A surface that mixes glutamates with a small cysteine-and-proline patch poses an awkward chemical problem: a binder has to cover the nonpolar atoms while finding partners for the polar groups it takes away from water. Here that surface belongs to disulfide bond formation protein A from Bacillus phage SPbeta, and the binder is a nanobody. All structures and binding effects below are computed, and none has been measured.

Target sequence: SEKPFYNDINLTQYQKEVDSKKPKFIYVYETSCPPCQEIKPELNEVIKKEKLKVQALNIEEKENYNTEFLDKYNLNKTPTILYYKDGKEKDRLEGYRSASQIEKFFDKNGDR

Starting nanobody: EVQLVESGGGLVQAGGSLRLSCVASGIDFEAATLAWYRQPPGNERDWVATIYKERTYYADSVKGRFTVSRDNAKNTLYLQMNSLEPEDTATYYCWDLPNRIWGQGTLVTVSS

Computed backbone of the complex, before any changes:
């Protein structure tokens, strides 16, 4: 089984991550979503290789499905990887991406 | 109105087989993203399998033992469960991802 290398958070924790103003990568997904299942091994490979800290929000969970919150941050498309800095979204990847594309995204936006 | 109705649950001996059905109405069945989940007694709901068009996805715990399929003419989703283990005991639900609708569930009990 491919065990995730990302840390699941809830909506309150998502808001706290953004409000911290520190550089953060956040992954937004849904468990039953086909491209989310396809991206999972790709994402886990990069996180493991790069030793990254990635927080994740599973919007399929009832507690994490709040339409006002999701619309505020434009989180209705899954999978999505976001980069926040200084309390603002700086970049994002939407949809299935290969490990190479994900690595390029992390390299572009974050310190390793 | 979207409705999902599961059936086919029951009591089965370890090593046995069972086929679950989920009849859907009110959706464009051929275009749907449909999944099976299960909730073991006293536990959280766990994803089991997803089907979208010709693509199927399985949780590691059921790969090789369970097969998800569908019959578009009958608007019916199936889960063929083979080599059942006591750990497969759960209420099984079908899930329509875009509409975020659950069925009522069907109980599967696997005895040793």
């Amino acid at each position: 089984s491919e065990k995730p290398f990302y840390n699941d958070i809830n909506l309150t924790q998502y808001q706290k991550e953004v409000d911290s103003k520190k550089p953060k990568f956040i992954y937004v997904y849904e468990t039953s979503c086909p491209p989310c299942q396809e991206i999972k091994p790709e994402l886990n490979e990069v996180i493991k290789k790069e030793k990254l800290k990635v927080q994740a929000l599973n919007i399929e969970e009832k507690e994490n499905y709040n339409t006002e919150f999701l619309d505020k941050y434009n989180l209705n498309k899954t999978p999505t990887i976001l980069y926040y800095k200084d309390g603002k979204e700086k970049d994002r990847l939407e949809g299935y991406r290969s490990a190479s594309q994900i690595e390029k995204f992390f390299d572009k936006n974050g310190d390793r | 109105e979207v409705q999902l109705v599961e059936s086919g649950g029951g009591l089965v001996q370890a090593g046995g087989s069972l086929r679950l059905s989920c009849v859907a109405s009110g959706i464009d069945f051929e275009a749907a993203t449909l999944a099976w989940y299960r909730q073991p007694p006293g536990n959280e709901r766990d994803w089991v399998a997803t089907i979208y068009k010709e693509r199927t996805y399985y949780a590691d715990s059921v790969k090789g033992r369970f097969t998800v399929s569908r019959d578009n003419a009958k608007n019916t989703l199936y889960l063929q469960m083979n080599s059942l283990e006591p750990e497969d005991t759960a209420t099984y639900y079908c899930w329509d991802l875009p509409n975020r609708i659950w069925g009522q569930g069907t109980l599967v009990t696997v005895s040793s």

Numbering runs sequentially along each chain, with no antibody scheme. In the starting model, the nanobody's Tyr37, Trp47, Thr50 and Trp95 gather around target Ser32, while its Thr33, Tyr52 and Tyr57 cover target Pro34. Its CDR3 reaches the target's Cys33, Glu30 and Glu60. This design is the current lead as the rounds begin.

Round 1 makes Tyr52→Asp + Tyr57→Arg in CDR2, and predicted affinity is far lower. Both tyrosines lie against target Pro34, and Tyr57 also touches Gln37 and hydrogen-bonds to Glu38. The variant has no reliable placement on the target. Aromatic faces suit proline rings, so charged replacements plausibly strip away useful cover, though neither can be blamed individually.

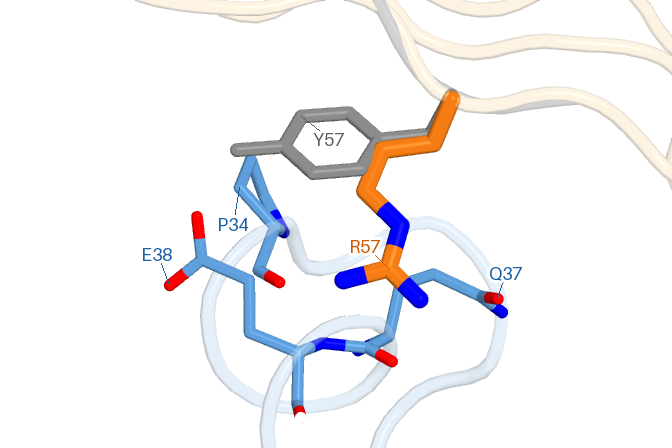
Tyr57→Arg is overlaid on the earlier pose near target Pro34, Gln37 and Glu38, with the old side chain gray, the new one orange and target residues blue. Only one of the repeated predictions is pictured each time, with dashes for its possible hydrogen bonds; the discussion ignores those that don't recur across predictions.

Round 2, Tyr52→Leu + Leu97→Met, is predicted to be severely damaging. In the lead, Tyr52 rests on target Pro34 and CDR3's Leu97 on Cys33; after the change, the binding mode is uncertain. Both replacements are hydrophobic, which suggests that shape matters at one or both positions.

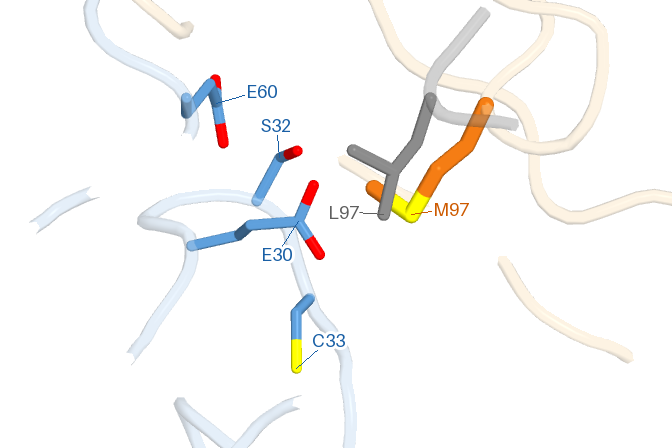
Leu97→Met is shown with target Glu30, Ser32, Cys33 and Glu60.

With Glu54→Asp + Pro98→Arg in round 3, the modelled interface improves. Neither position, in CDR2 and CDR3 respectively, holds a persistent target contact before or after, so the contacts do not explain the gain. Added positive charge near an acidic surface or altered loop flexibility might contribute. Both substitutions enter the current lead.

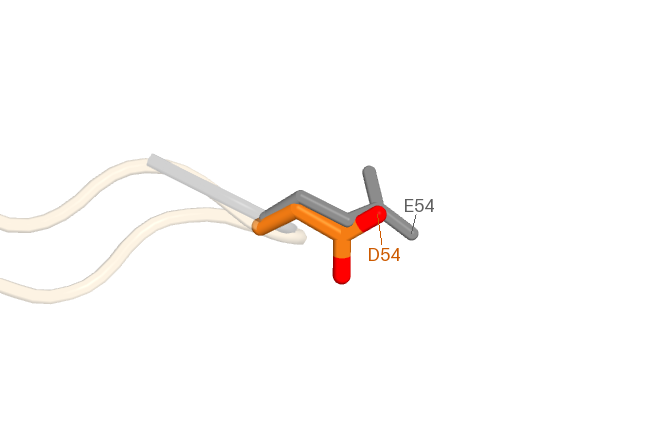
Glu54→Asp is shown with no target residue close enough to draw.

Round 4 tests Arg100→Val, and predicted affinity decreases sharply. This CDR3 arginine forms a salt bridge with target Glu30, hydrogen-bonds to the Ile59 backbone and leans on Tyr65. Valine has neither the reach nor the polar groups for that work, which likely explains why no dependable complex emerges.

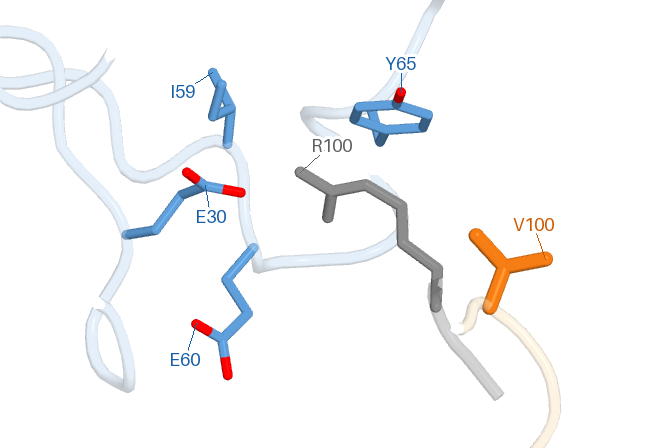
Arg100→Val is overlaid on the earlier pose beside target Glu30, Ile59, Glu60 and Tyr65.

In round 5, Tyr57→Phe + Arg100→Asn makes the modelled interface deteriorate badly. Phenylalanine lacks the hydroxyl that bonds to target Glu38, and asparagine is too short and neutral to copy arginine's pairing with Glu30. The variant cannot be placed with confidence, and the two effects cannot be separated.

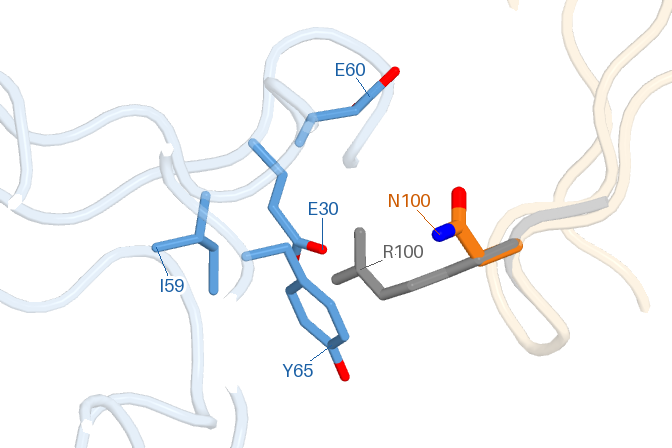
Arg100→Asn is superimposed on the earlier pose near target Glu30, Ile59, Glu60 and Tyr65.

Round 6 brings Trp95→Phe in CDR3, which is predicted to be highly damaging. The tryptophan lies against target Glu60 and has hydrogen bonds with Ser32 and Glu60. Phenylalanine is smaller and has no ring NH to donate, a likely reason the docking becomes unreliable.

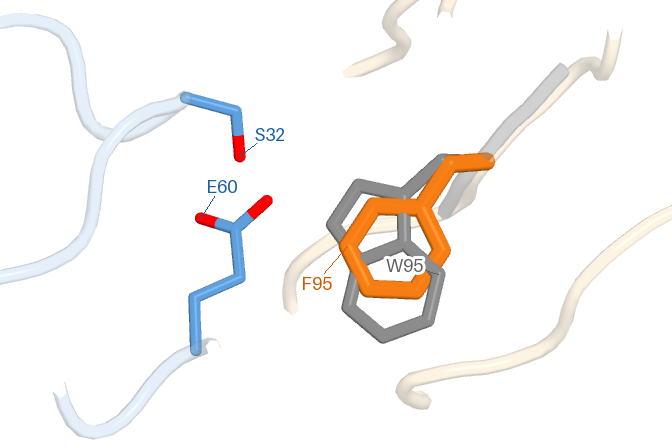
Trp95→Phe is overlaid on the earlier pose with target Ser32 and Glu60.

For Leu97→Phe + Arg100→Phe in round 7, predicted affinity is much lower. Leu97 fits against target Cys33 and Glu60, while Arg100 engages Glu30, Ile59 and Tyr65. No convincing arrangement remains. One new ring may crowd the cysteine, and the other removes a positive charge from acidic surroundings.

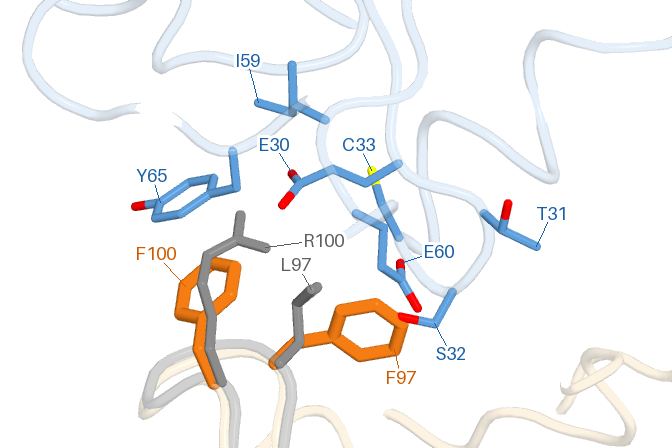
Leu97→Phe + Arg100→Phe is laid onto the earlier pose near target Glu30, Cys33, Ile59, Glu60 and Tyr65.

Round 8 tries Trp95→Tyr, and the modelled interface deteriorates severely, leaving the binding mode unresolved. Tyrosine can donate a hydrogen bond, but from a different point on a smaller ring. Together with round 6, this suggests that target Ser32 and Glu60 suit the indole's particular geometry.

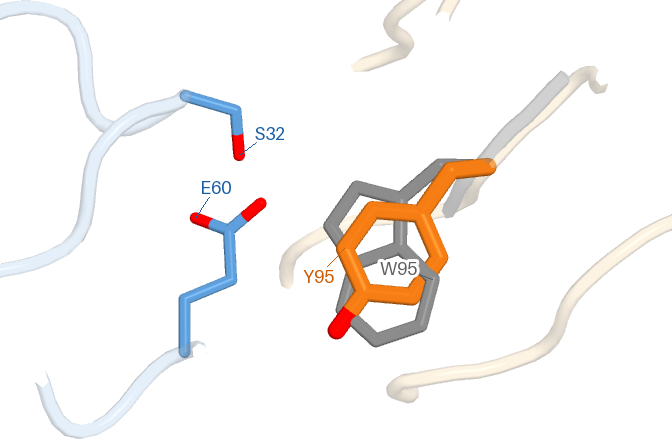
Trp95→Tyr is superimposed on the earlier pose beside target Ser32 and Glu60.

Round 9 combines Thr33→Asn + Tyr57→Asn, and predicted affinity decreases steeply. Thr33 in CDR1 and Tyr57 both touch target Pro34, with the tyrosine extending to Gln37 and Glu38. Small amides probably make poor substitutes for that nonpolar cover, although the variant yields no trustworthy structure to check.

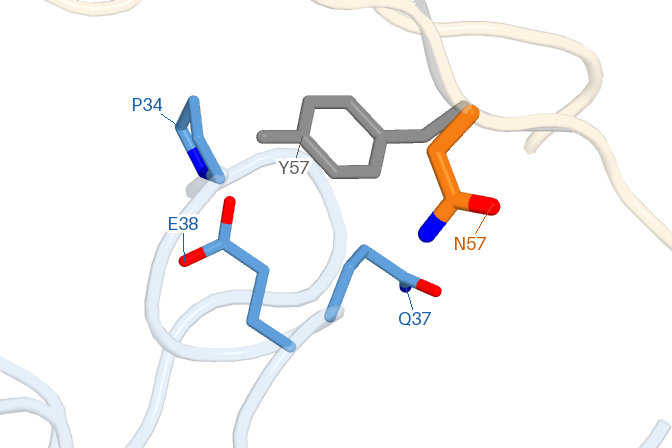
Tyr57→Asn is overlaid on the earlier pose near target Pro34, Gln37 and Glu38.

Leu97→Asn, in round 10, gives lower predicted affinity. The asparagine gains a hydrogen bond to target Ser32 but gives up leucine's packing against Cys33 and Glu60, and nanobody Trp95 loses its bond to Glu60. The new polar contact apparently fails to repay those losses.

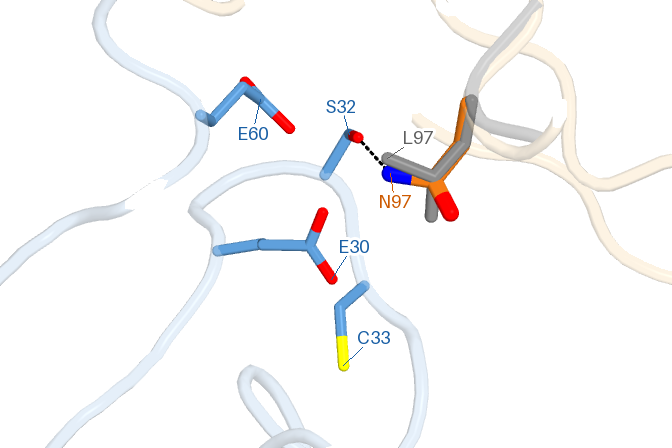
Leu97→Asn is shown among target Glu30, Ser32, Cys33 and Glu60.

Round 11 takes Leu97→Phe alone, and it is predicted to be very damaging. The fit against target Cys33 and Glu60 gives way to an uncertain complex, perhaps because the rigid ring is too bulky. This substitution could account for round 7 by itself, so that round says little about phenylalanine at position 100.

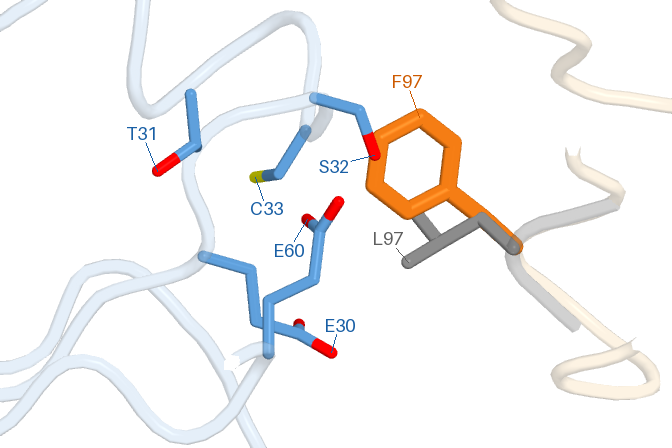
Leu97→Phe is laid onto the earlier pose around target Glu30, Ser32, Cys33 and Glu60.

After Tyr57→Pro + Arg100→Lys in round 12, predicted affinity is far lower. Proline removes the ring spanning target Pro34, Gln37 and Glu38 and may distort the backbone. Lysine keeps the charge that pairs with Glu30 but lacks arginine's broad array of donors. Either change could be why no credible placement is found.

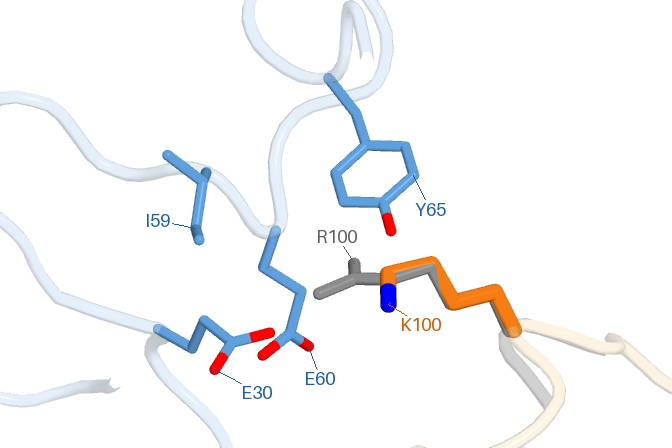
Arg100→Lys is overlaid on the earlier pose with target Glu30, Ile59, Glu60 and Tyr65.

Round 13 introduces Thr50→Ile in CDR2, and the modelled interface deteriorates greatly. Threonine hydrogen-bonds to the backbone of target Ser32. Isoleucine keeps the branching but exchanges the hydroxyl for extra hydrocarbon, so a lost bond and crowding are both plausible causes of its ill-defined docking.

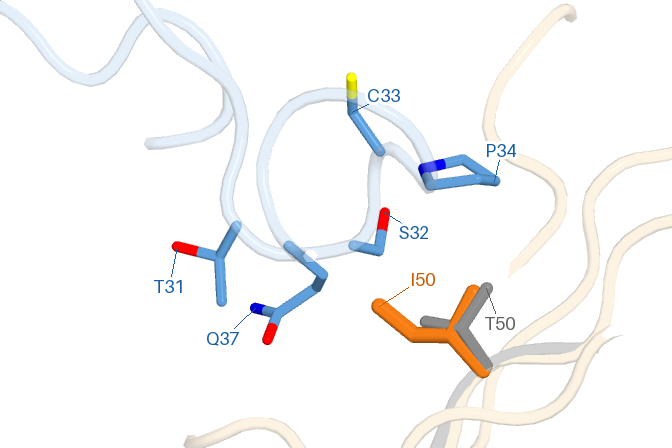
Thr50→Ile is superimposed on the earlier pose near target Thr31, Ser32, Cys33, Pro34 and Gln37.

In round 14, Arg55→Asp is predicted to be advantageous. The CDR2 arginine forms a salt bridge with target Glu38, whereas aspartate makes no lasting contact, so the local contacts do not explain the result. Exposed salt bridges can be worth little once the costs of shedding water and ordering a long side chain are paid. The substitution joins the current lead.

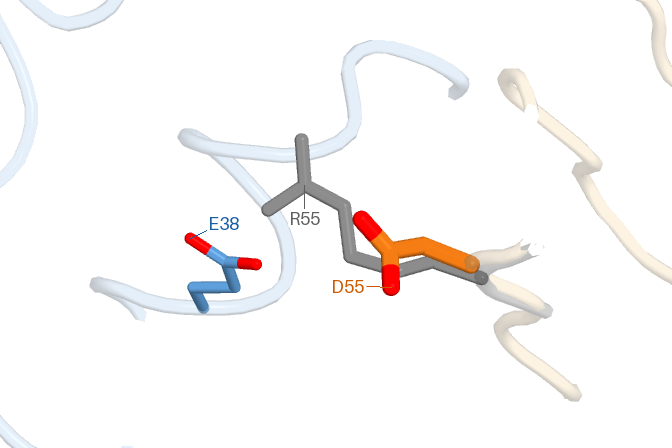
Arg55→Asp is shown beside target Glu38.

Round 15 applies Trp95→Phe to this updated lead, and predicted affinity decreases markedly. This time the ring is modelled against target Glu60, but the hydrogen bonds to Ser32 and Glu60 are gone. That supports the inference that aromatic packing alone is insufficient here.

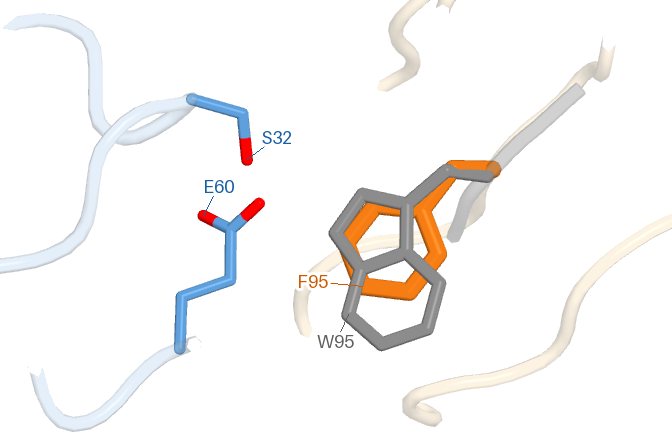
Trp95→Phe is shown with target Ser32 and Glu60.

Round 16 pairs Ala35→Val + Arg98→Leu, and predicted affinity is much lower. In the current lead, Arg98 now forms a salt bridge with target Glu30, whereas leucine has no stable contact. In CDR1, valine presses on target Ser32, which alanine only grazes. Nanobody Tyr37 gains packing with Glu60, but Thr50 loses its packing on Ser32, and Trp95 loses its hydrogen bonds to Ser32 and Glu60. Crowding, the missing charge or both may be responsible.

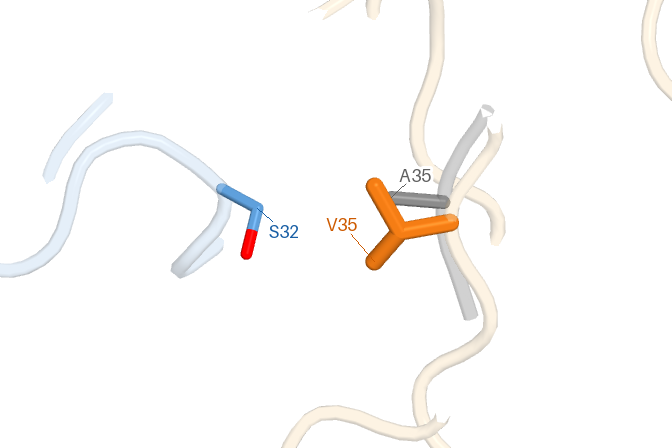
Ala35→Val is shown next to target Ser32.

In round 17, Tyr52→Phe is predicted to be tolerated, with essentially no change in affinity. The ring's contact with target Pro34 becomes lighter, and the hydroxyl appears dispensable. The current lead keeps its tyrosine.

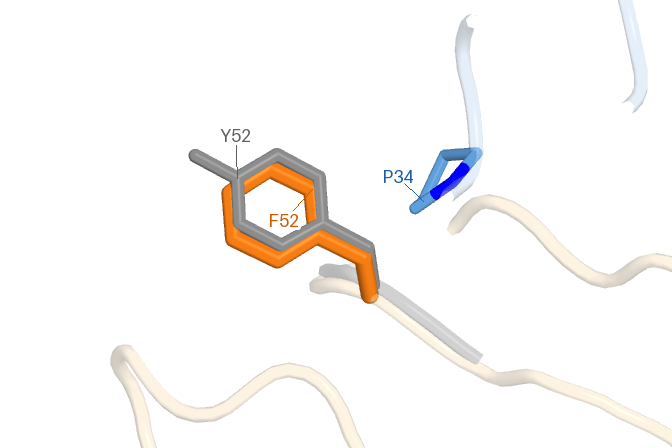
Tyr52→Phe is shown beside target Pro34.

The best design overall is the lead from round 14, carrying Glu54→Asp + Arg55→Asp + Pro98→Arg. Its modelled interface is confident, and its predicted binding is far better than that of the start.

Final nanobody: EVQLVESGGGLVQAGGSLRLSCVASGIDFEAATLAWYRQPPGNERDWVATIYKDDTYYADSVKGRFTVSRDNAKNTLYLQMNSLEPEDTATYYCWDLRNRIWGQGTLVTVSS

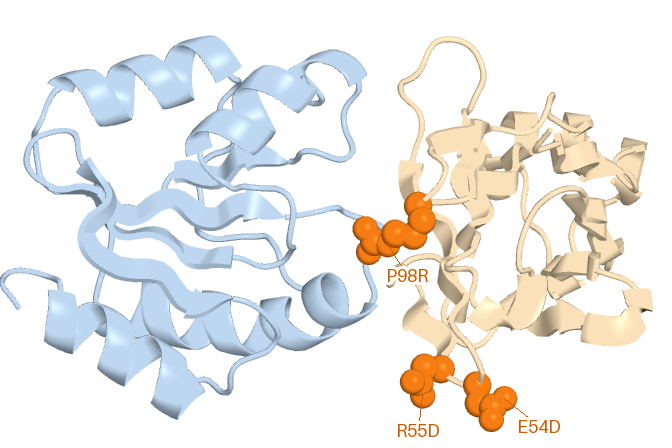
The final complex shows the target in pale blue and the nanobody in pale orange, with side chains that differ from the start as orange spheres.

For this target, the predictions favor precisely placed hydrogen-bonding groups around Ser32 and Glu60: the nanobody's Trp95 indole and Thr50 hydroxyl, supported by framework Tyr37 and Trp47. Target Cys33 suits a medium, branched hydrophobe, Leu97. The acidic CDR3 side suits arginines, with Arg98 pairing with target Glu30 in the final model and Arg100 bonding to the Ile59 and Glu60 backbone while resting on Tyr65. Target Pro34 is covered by Thr33, Tyr57 and either Tyr or Phe at 52, although Thr33 and Tyr57 are only ever changed alongside other residues. At position 55, aspartate is preferred to arginine despite the lost salt bridge. The predictions argue against smaller aromatics at 95, an amide or aromatic ring at 97, a short hydrophobe at 100 and, more tentatively, added bulk near target Ser32.